# Mutating a helical minibinder against a protein tyrosine phosphatase family protein

The target was a protein tyrosine phosphatase family protein from Burkholderiales, possibly a single domain of it, and the binder was an 85-residue minibinder.

Target sequence: MALLLLATAPRAQGIDAPNVVPVTELLVTSGQPTADALSRLGAAGFQAVIYLAPSTVHSAVQEEPALLAKQGIEFVQIPIPFATPSAGHFRTVTAALQRLKDKKVLVHCEVNMRASSMVFLHRVVTLKDEPASAFAFVTRVWSPRGPWRTLIEEQLRESGIRFELL

Starting design: FNPRFWRRLIERYLEEIEEARRTRGPPVRPILDNLEMIAFFLLFLAEQVAEARRRGDREEARRLERQFRYYFRIFQRLLRELARQ

Modelled complex:
């Protein structure tokens, strides 16, 4: 039996963070990883982290940029105030993800509400993935409400994508 | 743990957060943003407890209840901080 084990690369499962969602082999969303979990991302094969919360939030790990730099992991912070997400925030997030398309990326915030929503928009609006399939990775974390639901609906409409968030 | 009780309570807090956005100035906005985010997550967790119970998954329901209590303590701490502003 010469069959190699299927698990030849580090897996995203086991990140000590709230609400970890493996979206693809190269794209994982989560809430705030612990400092210990951040220190292990390189061994798990991660090459970049996109952080979507302001550094002032309660959950922030202040040493996060230093912990990632020690591993050669690119750190991109795009702070999004929870109550005021915008099309501009989405454009910045999707541009970063397109630049990193061939790298293993963690997109995280506090509890994965910002991250799951922005990754959904990236997949559907930018990559043209099927909306219902992509939305399944959001509903594992939450049902978008308030300004996040409004933003998602506006971006889908502006892109000519018909999909109801139910 | 009563999911309907918690949903109603958190929805009332969301109404109070919205009123505070209209009546309070810029210094409290970060606290209100955090309160709203955690409130939405608490609503989601309460729904997930109800769903786990409906399918008979008692271990998952207990896990979700523990997660709810953890974030509700953070929520209560932020409410106390808001009151001191």
């Amino acid at each position: 039996m010469a069959l190699l084990l299927l698990a030849t690369a580090p897996r995203a499962q086991g990140i000590d963070a709230p609400n970890v969602v493996p979206v693809t082999e190269l794209l994982v969303t989560s809430g705030q990883p612990t400092a210990d979990a951040l220190s292990r991302l390189g061994a798990a094969g991660f090459q970049a982290v996109i952080y979507l919360a302001p550094s002032t939030v309660h959950s922030a790990v202040q040493e996060e940029p230093a912990l990632l730099a020690k591993q050669g992991i690119e750190f991109v912070q795009i702070p999004i105030p929870f109550a005021t997400p915008s099309a501009g925030h989405f454009r910045t997030v999707t541009a970063a993800l397109q630049r990193l398309k061939d790298k293993k990326v963690l997109v995280h915030c506090e509890v994965n509400m910002r991250a799951s929503s922005m990754v959904f928009l990236h997949r559907v609006v930018t990559l043209k993935d099927e909306p219902a399939s992509a939305f399944a990775f959001v509903t594992r974390v939450w049902s978008p409400r308030g300004p996040w639901r409004t933003l998602i609906e506006e971006q889908l409409r502006e892109s000519g994508i018909r999909f109801e968030l139910l | 743990f009563n999911p309907r009780f918690w949903r109603r309570l958190i929805e009332r807090y969301l109404e109070e957060i919205e009123e505070a956005r209209r009546t309070r100035g810029p210094p409290v906005r970060p606290i209100l943003d955090n309160l709203e985010m955690i409130a939405f997550f608490l609503l989601f967790l309460a729904e997930q407890v109800a769903e786990a119970r409906r399918r008979g998954d008692r271990e998952e329901a207990r896990r979700l209840e523990r997660q709810f209590r953890y974030y509700f303590r953070i929520f209560q701490r932020l409410l106390r901080e808001l009151a001191r502003q």

The starting design lay against the target mainly through its second helix. Binder Met37 touched target Phe82, Glu110, Val111 and Met113, while binder Phe40, Phe41 and Phe44 extended the contact to target Asn19 and the stretch from Arg140 to Arg145. From the third helix, binder Tyr71 rested on target Val111.

All structures and binding outcomes here were computed, and none was measured. Each round mutated the best design so far, called the reference, and was compared with it.

## Round 1: Phe40Gln/Phe41Tyr

With Phe40Gln/Phe41Tyr, the binder's engagement with the target was predicted to be greatly enhanced. Phe40 had touched target Phe82, Met113, Trp142 and Arg145, and the smaller Gln kept only Phe82. Tyr41 retained the contacts with target Val111 and Met113, and its hydroxyl allowed a hydrogen bond to Asn19. Binder Asn34 also gained hydrogen bonds to target Glu110 and the His58 backbone. These polar contacts may have outweighed the lost packing, though neither mutation could be credited alone. This design became the reference.

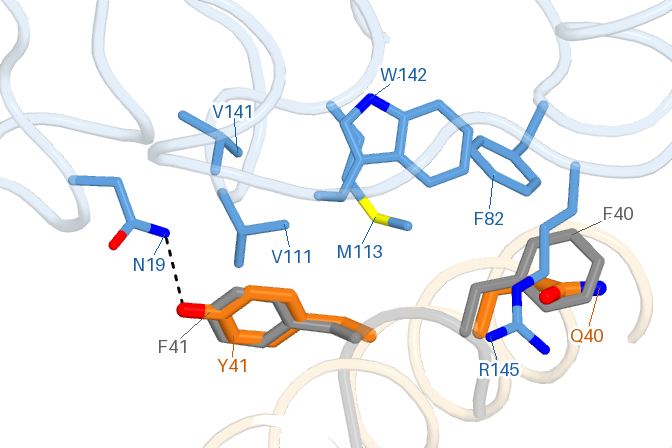
Phe40Gln/Phe41Tyr near target Asn19, Phe82, Val111 and Met113, with old side chains gray, new ones orange and target residues blue. The close-ups each come from a single predicted structure, whose polar contacts are dashed; the description keeps to bonds found in a majority of the models.

## Round 2: Tyr41Leu/Phe44Thr

Predicted binding with Tyr41Leu/Phe44Thr worsened sharply. Leu41 touched target Pro18 and Val111 but lost Met113 and the bond to Asn19. Thr44 gave up target Val141 and Trp142 and only grazed Asn19. The binder shifted and its Asn34 bonds disappeared, suggesting that the two rings had helped seat the helix.

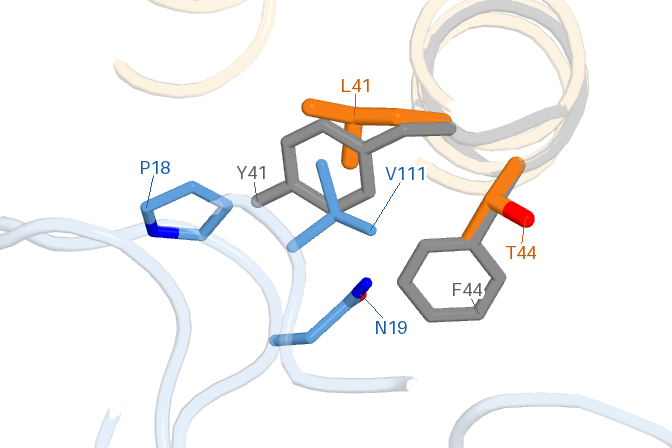
Tyr41Leu/Phe44Thr near target Pro18, Asn19 and Val111, with the old binder laid onto the new pose.

## Round 3: Met37Ile/Phe44His

The next change was Met37Ile/Phe44His, and the predicted outcome was a steep decline. Branched Ile37 kept target Phe82 and Met113 but no longer reached Glu110. His44, more polar than Phe, lost target Trp142 and only brushed Val141 and nearby residues. Either mismatch could have loosened the fit.

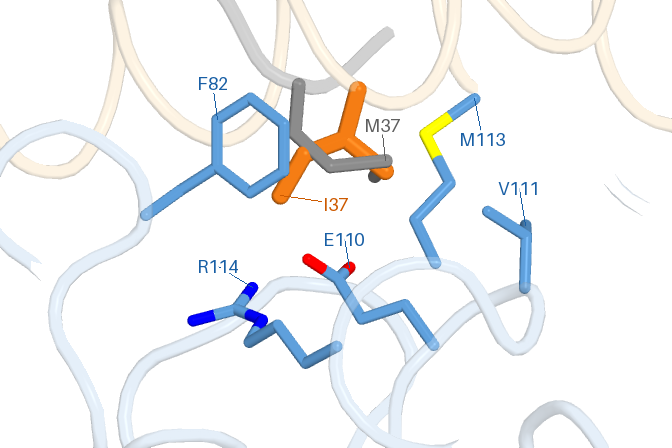
Met37Ile near target Phe82, Glu110 and Met113.

## Round 4: Tyr71Glu/Ile74Val

Once the binder took on Tyr71Glu/Ile74Val, its modelled engagement was severely impaired. In the third helix, Tyr71 had covered target Val111 and Ile74 had leaned on His58. The variant could not be placed with confidence, so its contacts were unknown. A charge beside a valine and a shorter side chain at His58 were both plausible causes.

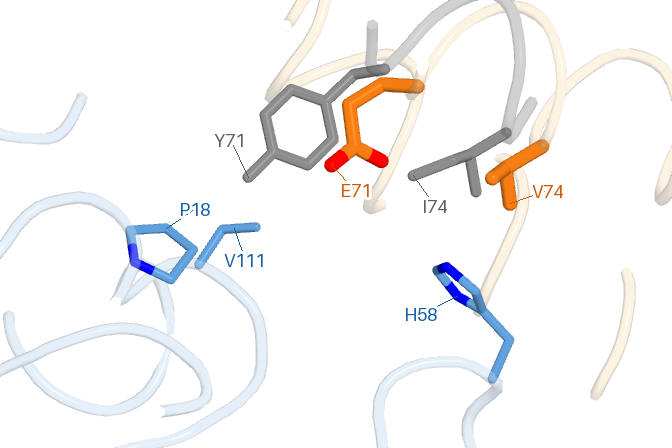
Tyr71Glu/Ile74Val near target Pro18, His58 and Val111.

## Round 5: Pro30Glu/Met37Gln

Binding with Pro30Glu/Met37Gln was predicted to worsen. Both lay in the second helix. Glu30 formed a hydrogen bond to target Thr56, which Pro had only grazed. Gln37 bonded to target Glu110 and Arg114 but left Met113, and binder Asn34 lost its hydrogen bonds. The new polar contacts apparently did not repay these losses.

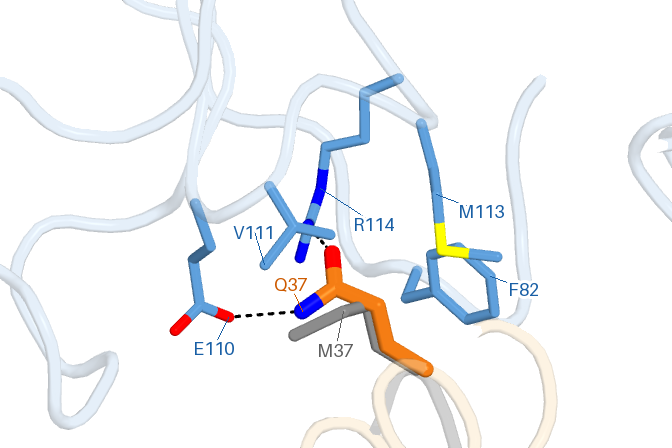
Met37Gln near target Phe82, Glu110, Met113 and Arg114.

## Round 6: Asp33Leu/Glu36Trp

The binder received Asp33Leu/Glu36Trp, and the computed outcome was a large decline. Asp33 had lightly touched the target loop from Pro81 to Ala83, and Glu36 had lain against Phe82. No reliable pose emerged, so it was only a guess that bulky nonpolar groups fitted this loop poorly.

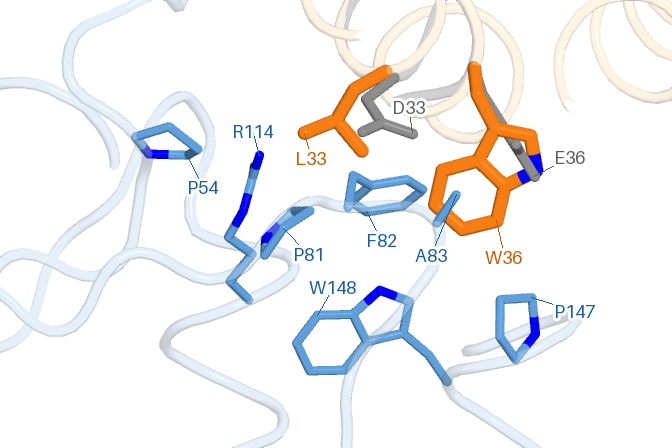
Asp33Leu/Glu36Trp laid onto the earlier pose, near target Pro81, Phe82, Ala83 and Arg114.

## Round 7: Leu78His

With Leu78His in the third helix, engagement was expected to be impaired. Both side chains made only marginal contact with target His58, yet binder Asn34 lost its hold on target Val57, His58 and Glu110. The effect seemed indirect, and the reference from round 1 still stood.

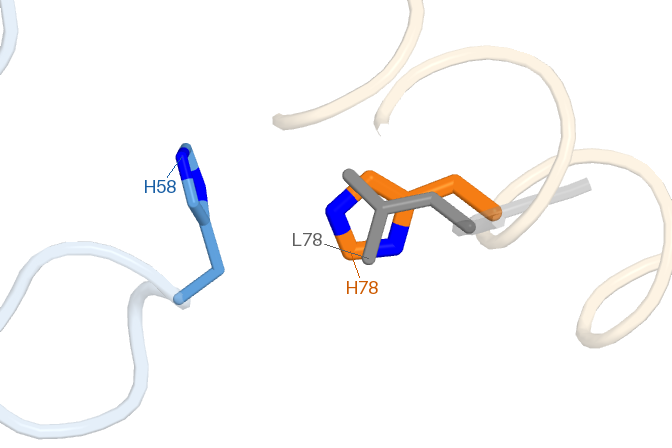
Leu78His beside target His58.

## Round 8: Arg29Ala

Predicted binding with Arg29Ala improved. Neither residue had a lasting target contact, but nearby binder Asp33 gained packing on target Phe82 and a salt bridge with Arg114, and binder Leu78 settled against His58. Removing a positive charge may have freed Asp33 to pair with the target. This design became the reference.

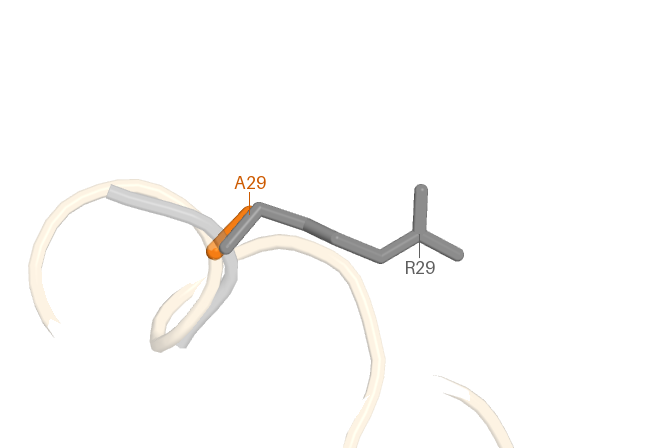
Arg29Ala, with no target residue close enough to be drawn.

## Round 9: Pro30Glu/Asn34Gln

The change Pro30Glu/Asn34Gln gave a predicted decline. Glu30 again bonded to target Thr56. Gln34 kept target Val57 and the His58 backbone bond but lost Glu110, suggesting that Asn had the better length to bridge them. Binder Asp33 also lost its packing on target Pro81 and Phe82 and its bond to the Phe82 backbone.

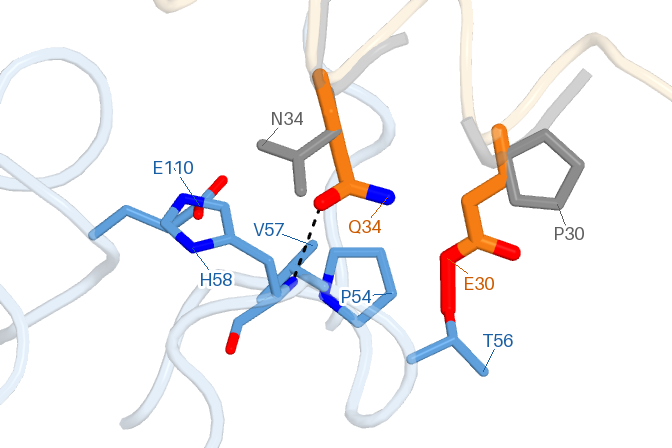
Pro30Glu/Asn34Gln near target Thr56, Val57, His58 and Glu110.

## Round 10: Pro30Glu/Gln67Lys

When the binder carried Pro30Glu/Gln67Lys, its computed engagement was strongly impaired. Glu30 bonded to target Thr56, and Lys67 in the third helix bonded to Asn19, where Gln had made no stable contact. The same Asp33 contacts were lost, but this did not explain the size of the drop.

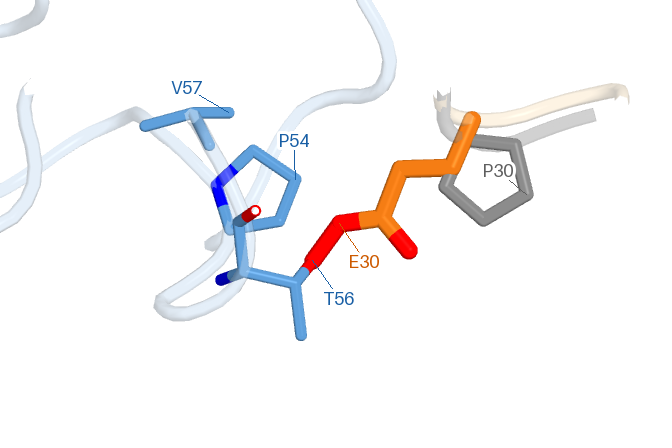
Pro30Glu near target Pro54, Thr56 and Val57.

## Round 11: Pro30Glu/Leu78His

Modelled binding with Pro30Glu/Leu78His worsened. Glu30 traded packing on target Thr56 for a hydrogen bond, and His78 only skimmed target His58, where Leu now packed. Binder Asp33 again lost contacts with target Pro81 and Phe82.

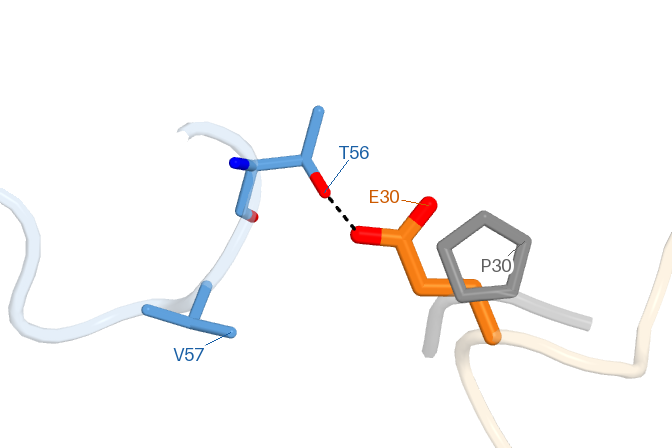
Pro30Glu near target Thr56 and Val57.

## Round 12: Leu78His

Leu78His was made alone, now in the Ala29 reference, and the predicted outcome was a large decline. Packing on target His58 faded and the same Asp33 contacts went, so nonpolar Leu seemed the better fit. The milder drop in round 11 suggested that Glu30 had not caused that decline.

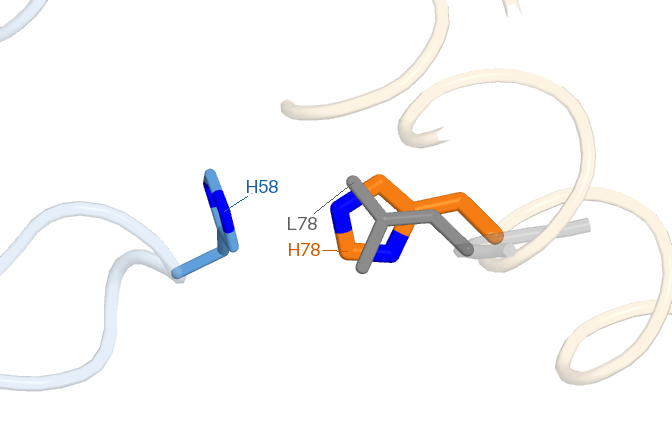
Leu78His next to target His58.

## Round 13: Pro30Glu/Ala50Gly

With Pro30Glu/Ala50Gly, engagement was predicted to be impaired. Glu30 bonded to target Thr56, while Asp33 again loosened from Pro81 and Phe82. Position 50 had no persistent target contact as either residue, though glycine may have weakened the second helix.

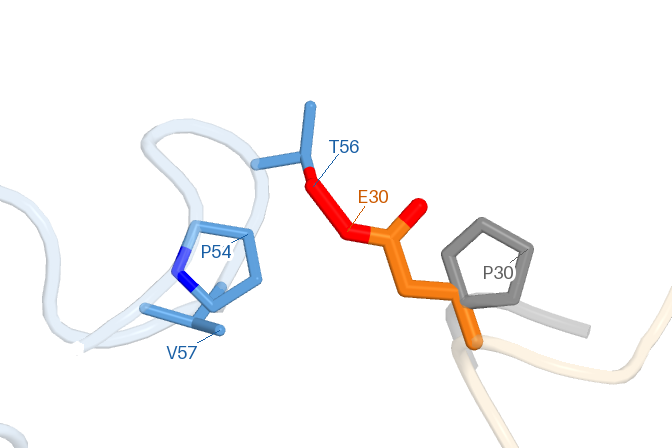
Pro30Glu beside target Pro54, Thr56 and Val57.

## Round 14: Pro30Glu/Glu36Gln

Binding with Pro30Glu/Glu36Gln was expected to worsen. Glu30 made its usual bond to target Thr56, and Gln36 lay on Phe82 as Glu had. Binder Asp33, however, lost its bonds to the backbone of target Phe82 and Ala83, a plausible cost that could not be assigned to either mutation.

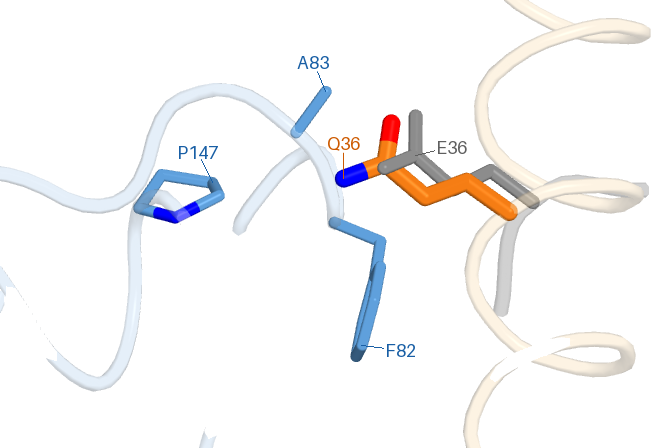
Glu36Gln near target Phe82, Ala83 and Pro147.

## Round 15: Gln40Tyr/Tyr41Leu

The binder was given Gln40Tyr/Tyr41Leu, and the modelled outcome was a decline. Tyr40 reached beyond target Phe82 to Met113, Trp142 and Arg145, as the original Phe had. Leu41 kept target Val111 and Met113 but lost Asn19, and Asp33 lost contacts with Pro81 and Phe82. Broader packing at position 40 apparently could not compensate.

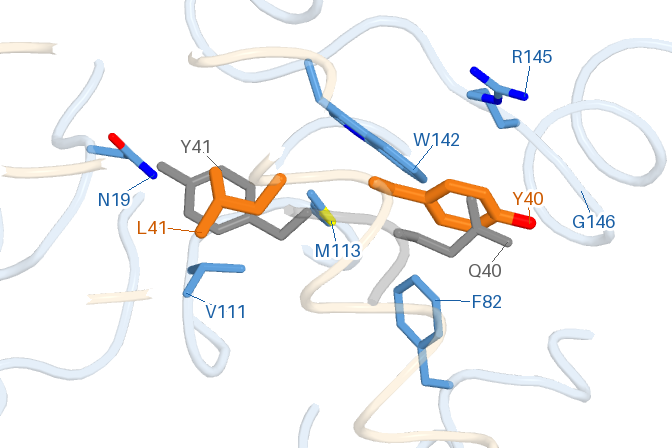
Gln40Tyr/Tyr41Leu near target Asn19, Phe82, Met113, Trp142 and Arg145.

## Round 16: Asn34Arg/Phe44Lys

On taking Asn34Arg/Phe44Lys, the binder was predicted to engage far less well, and it adopted a different pose. Arg34 formed a salt bridge with target Glu110 but lost Val57 and His58 and sat near the like charge of Arg114. Lys44 abandoned target Val141 and Trp142. Positive charges seemed poor replacements for a compact amide and a nonpolar ring.

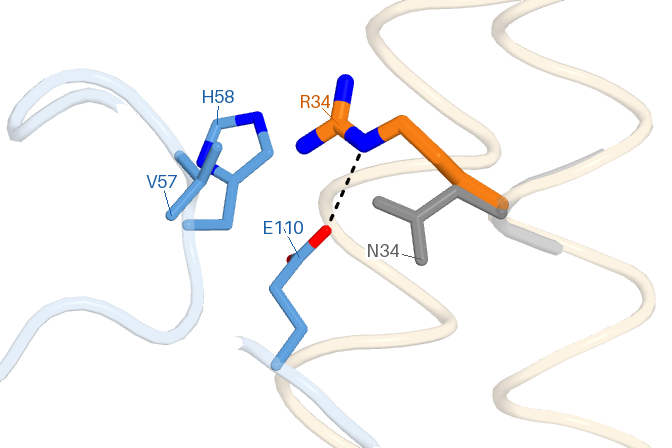
Asn34Arg near target Val57, His58 and Glu110, with the old binder laid onto the new pose.

## Round 17: Arg21Ile/Tyr41Trp

Predicted binding with Arg21Ile/Tyr41Trp improved. Ile21, in the first helix, only grazed target Ala83, as Arg had. Trp41 kept target Val111 and Met113 and packed against Asn19 in place of the hydrogen bond, while binder Glu36 gained contact with Ala83. The larger ring may have filled the site better, though its effect was not separated from that of Ile21. This design became the reference.

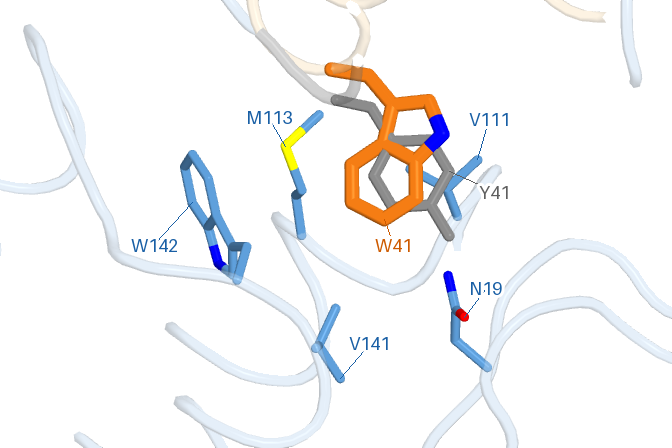
Tyr41Trp near target Asn19, Val111 and Met113.

## The final design

The round 17 design was the best overall, with a confidently modelled interface and far better predicted binding than the start. It carried Arg21Ile/Arg29Ala/Phe40Gln/Phe41Trp.

Final sequence: FNPRFWRRLIERYLEEIEEAIRTRGPPVAPILDNLEMIAQWLLFLAEQVAEARRRGDREEARRLERQFRYYFRIFQRLLRELARQ

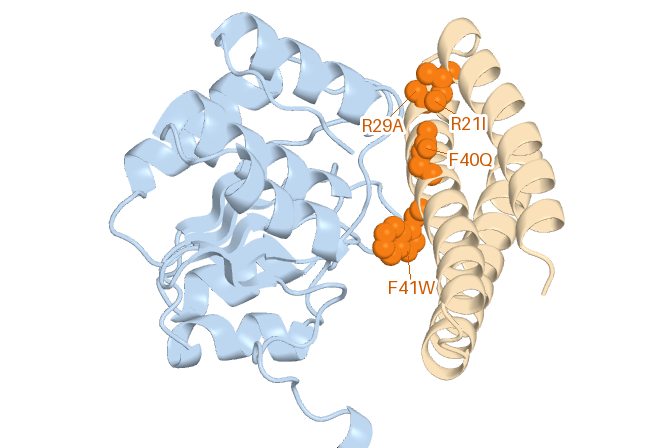
The final complex, with the target pale blue, the binder pale orange and side chains that differ from the start as orange spheres.

## What the predictions favored

The predictions favored a second helix with a nonpolar core: flexible Met37 against target Phe82 and Met113, a large aromatic at position 41 against Asn19, Val111 and Met113, and Phe44 against Val141 and Trp142. From the third helix, binder Tyr71 covered target Val111, while Ile74 and Leu78 supported His58.

Short polar side chains suited the neighboring loops. Binder Asp33 bonded to the backbone of target Phe82 and Ala83 and paired with Arg114, and binder Asn34 bridged the His58 backbone and Glu110. In the final model, binder Gln40 and Glu47 also engaged target Arg145. Ala was preferred to Arg at binder position 29.

The predictions argued against His at position 78 and, with less certainty because these mutations came in pairs, against Leu at 41, polar residues at 44, longer side chains at 34 and replacement of Met37. An extra hydrogen bond, such as that from binder Glu30 to target Thr56, was not enough when the Asp33 or Asn34 contacts were lost.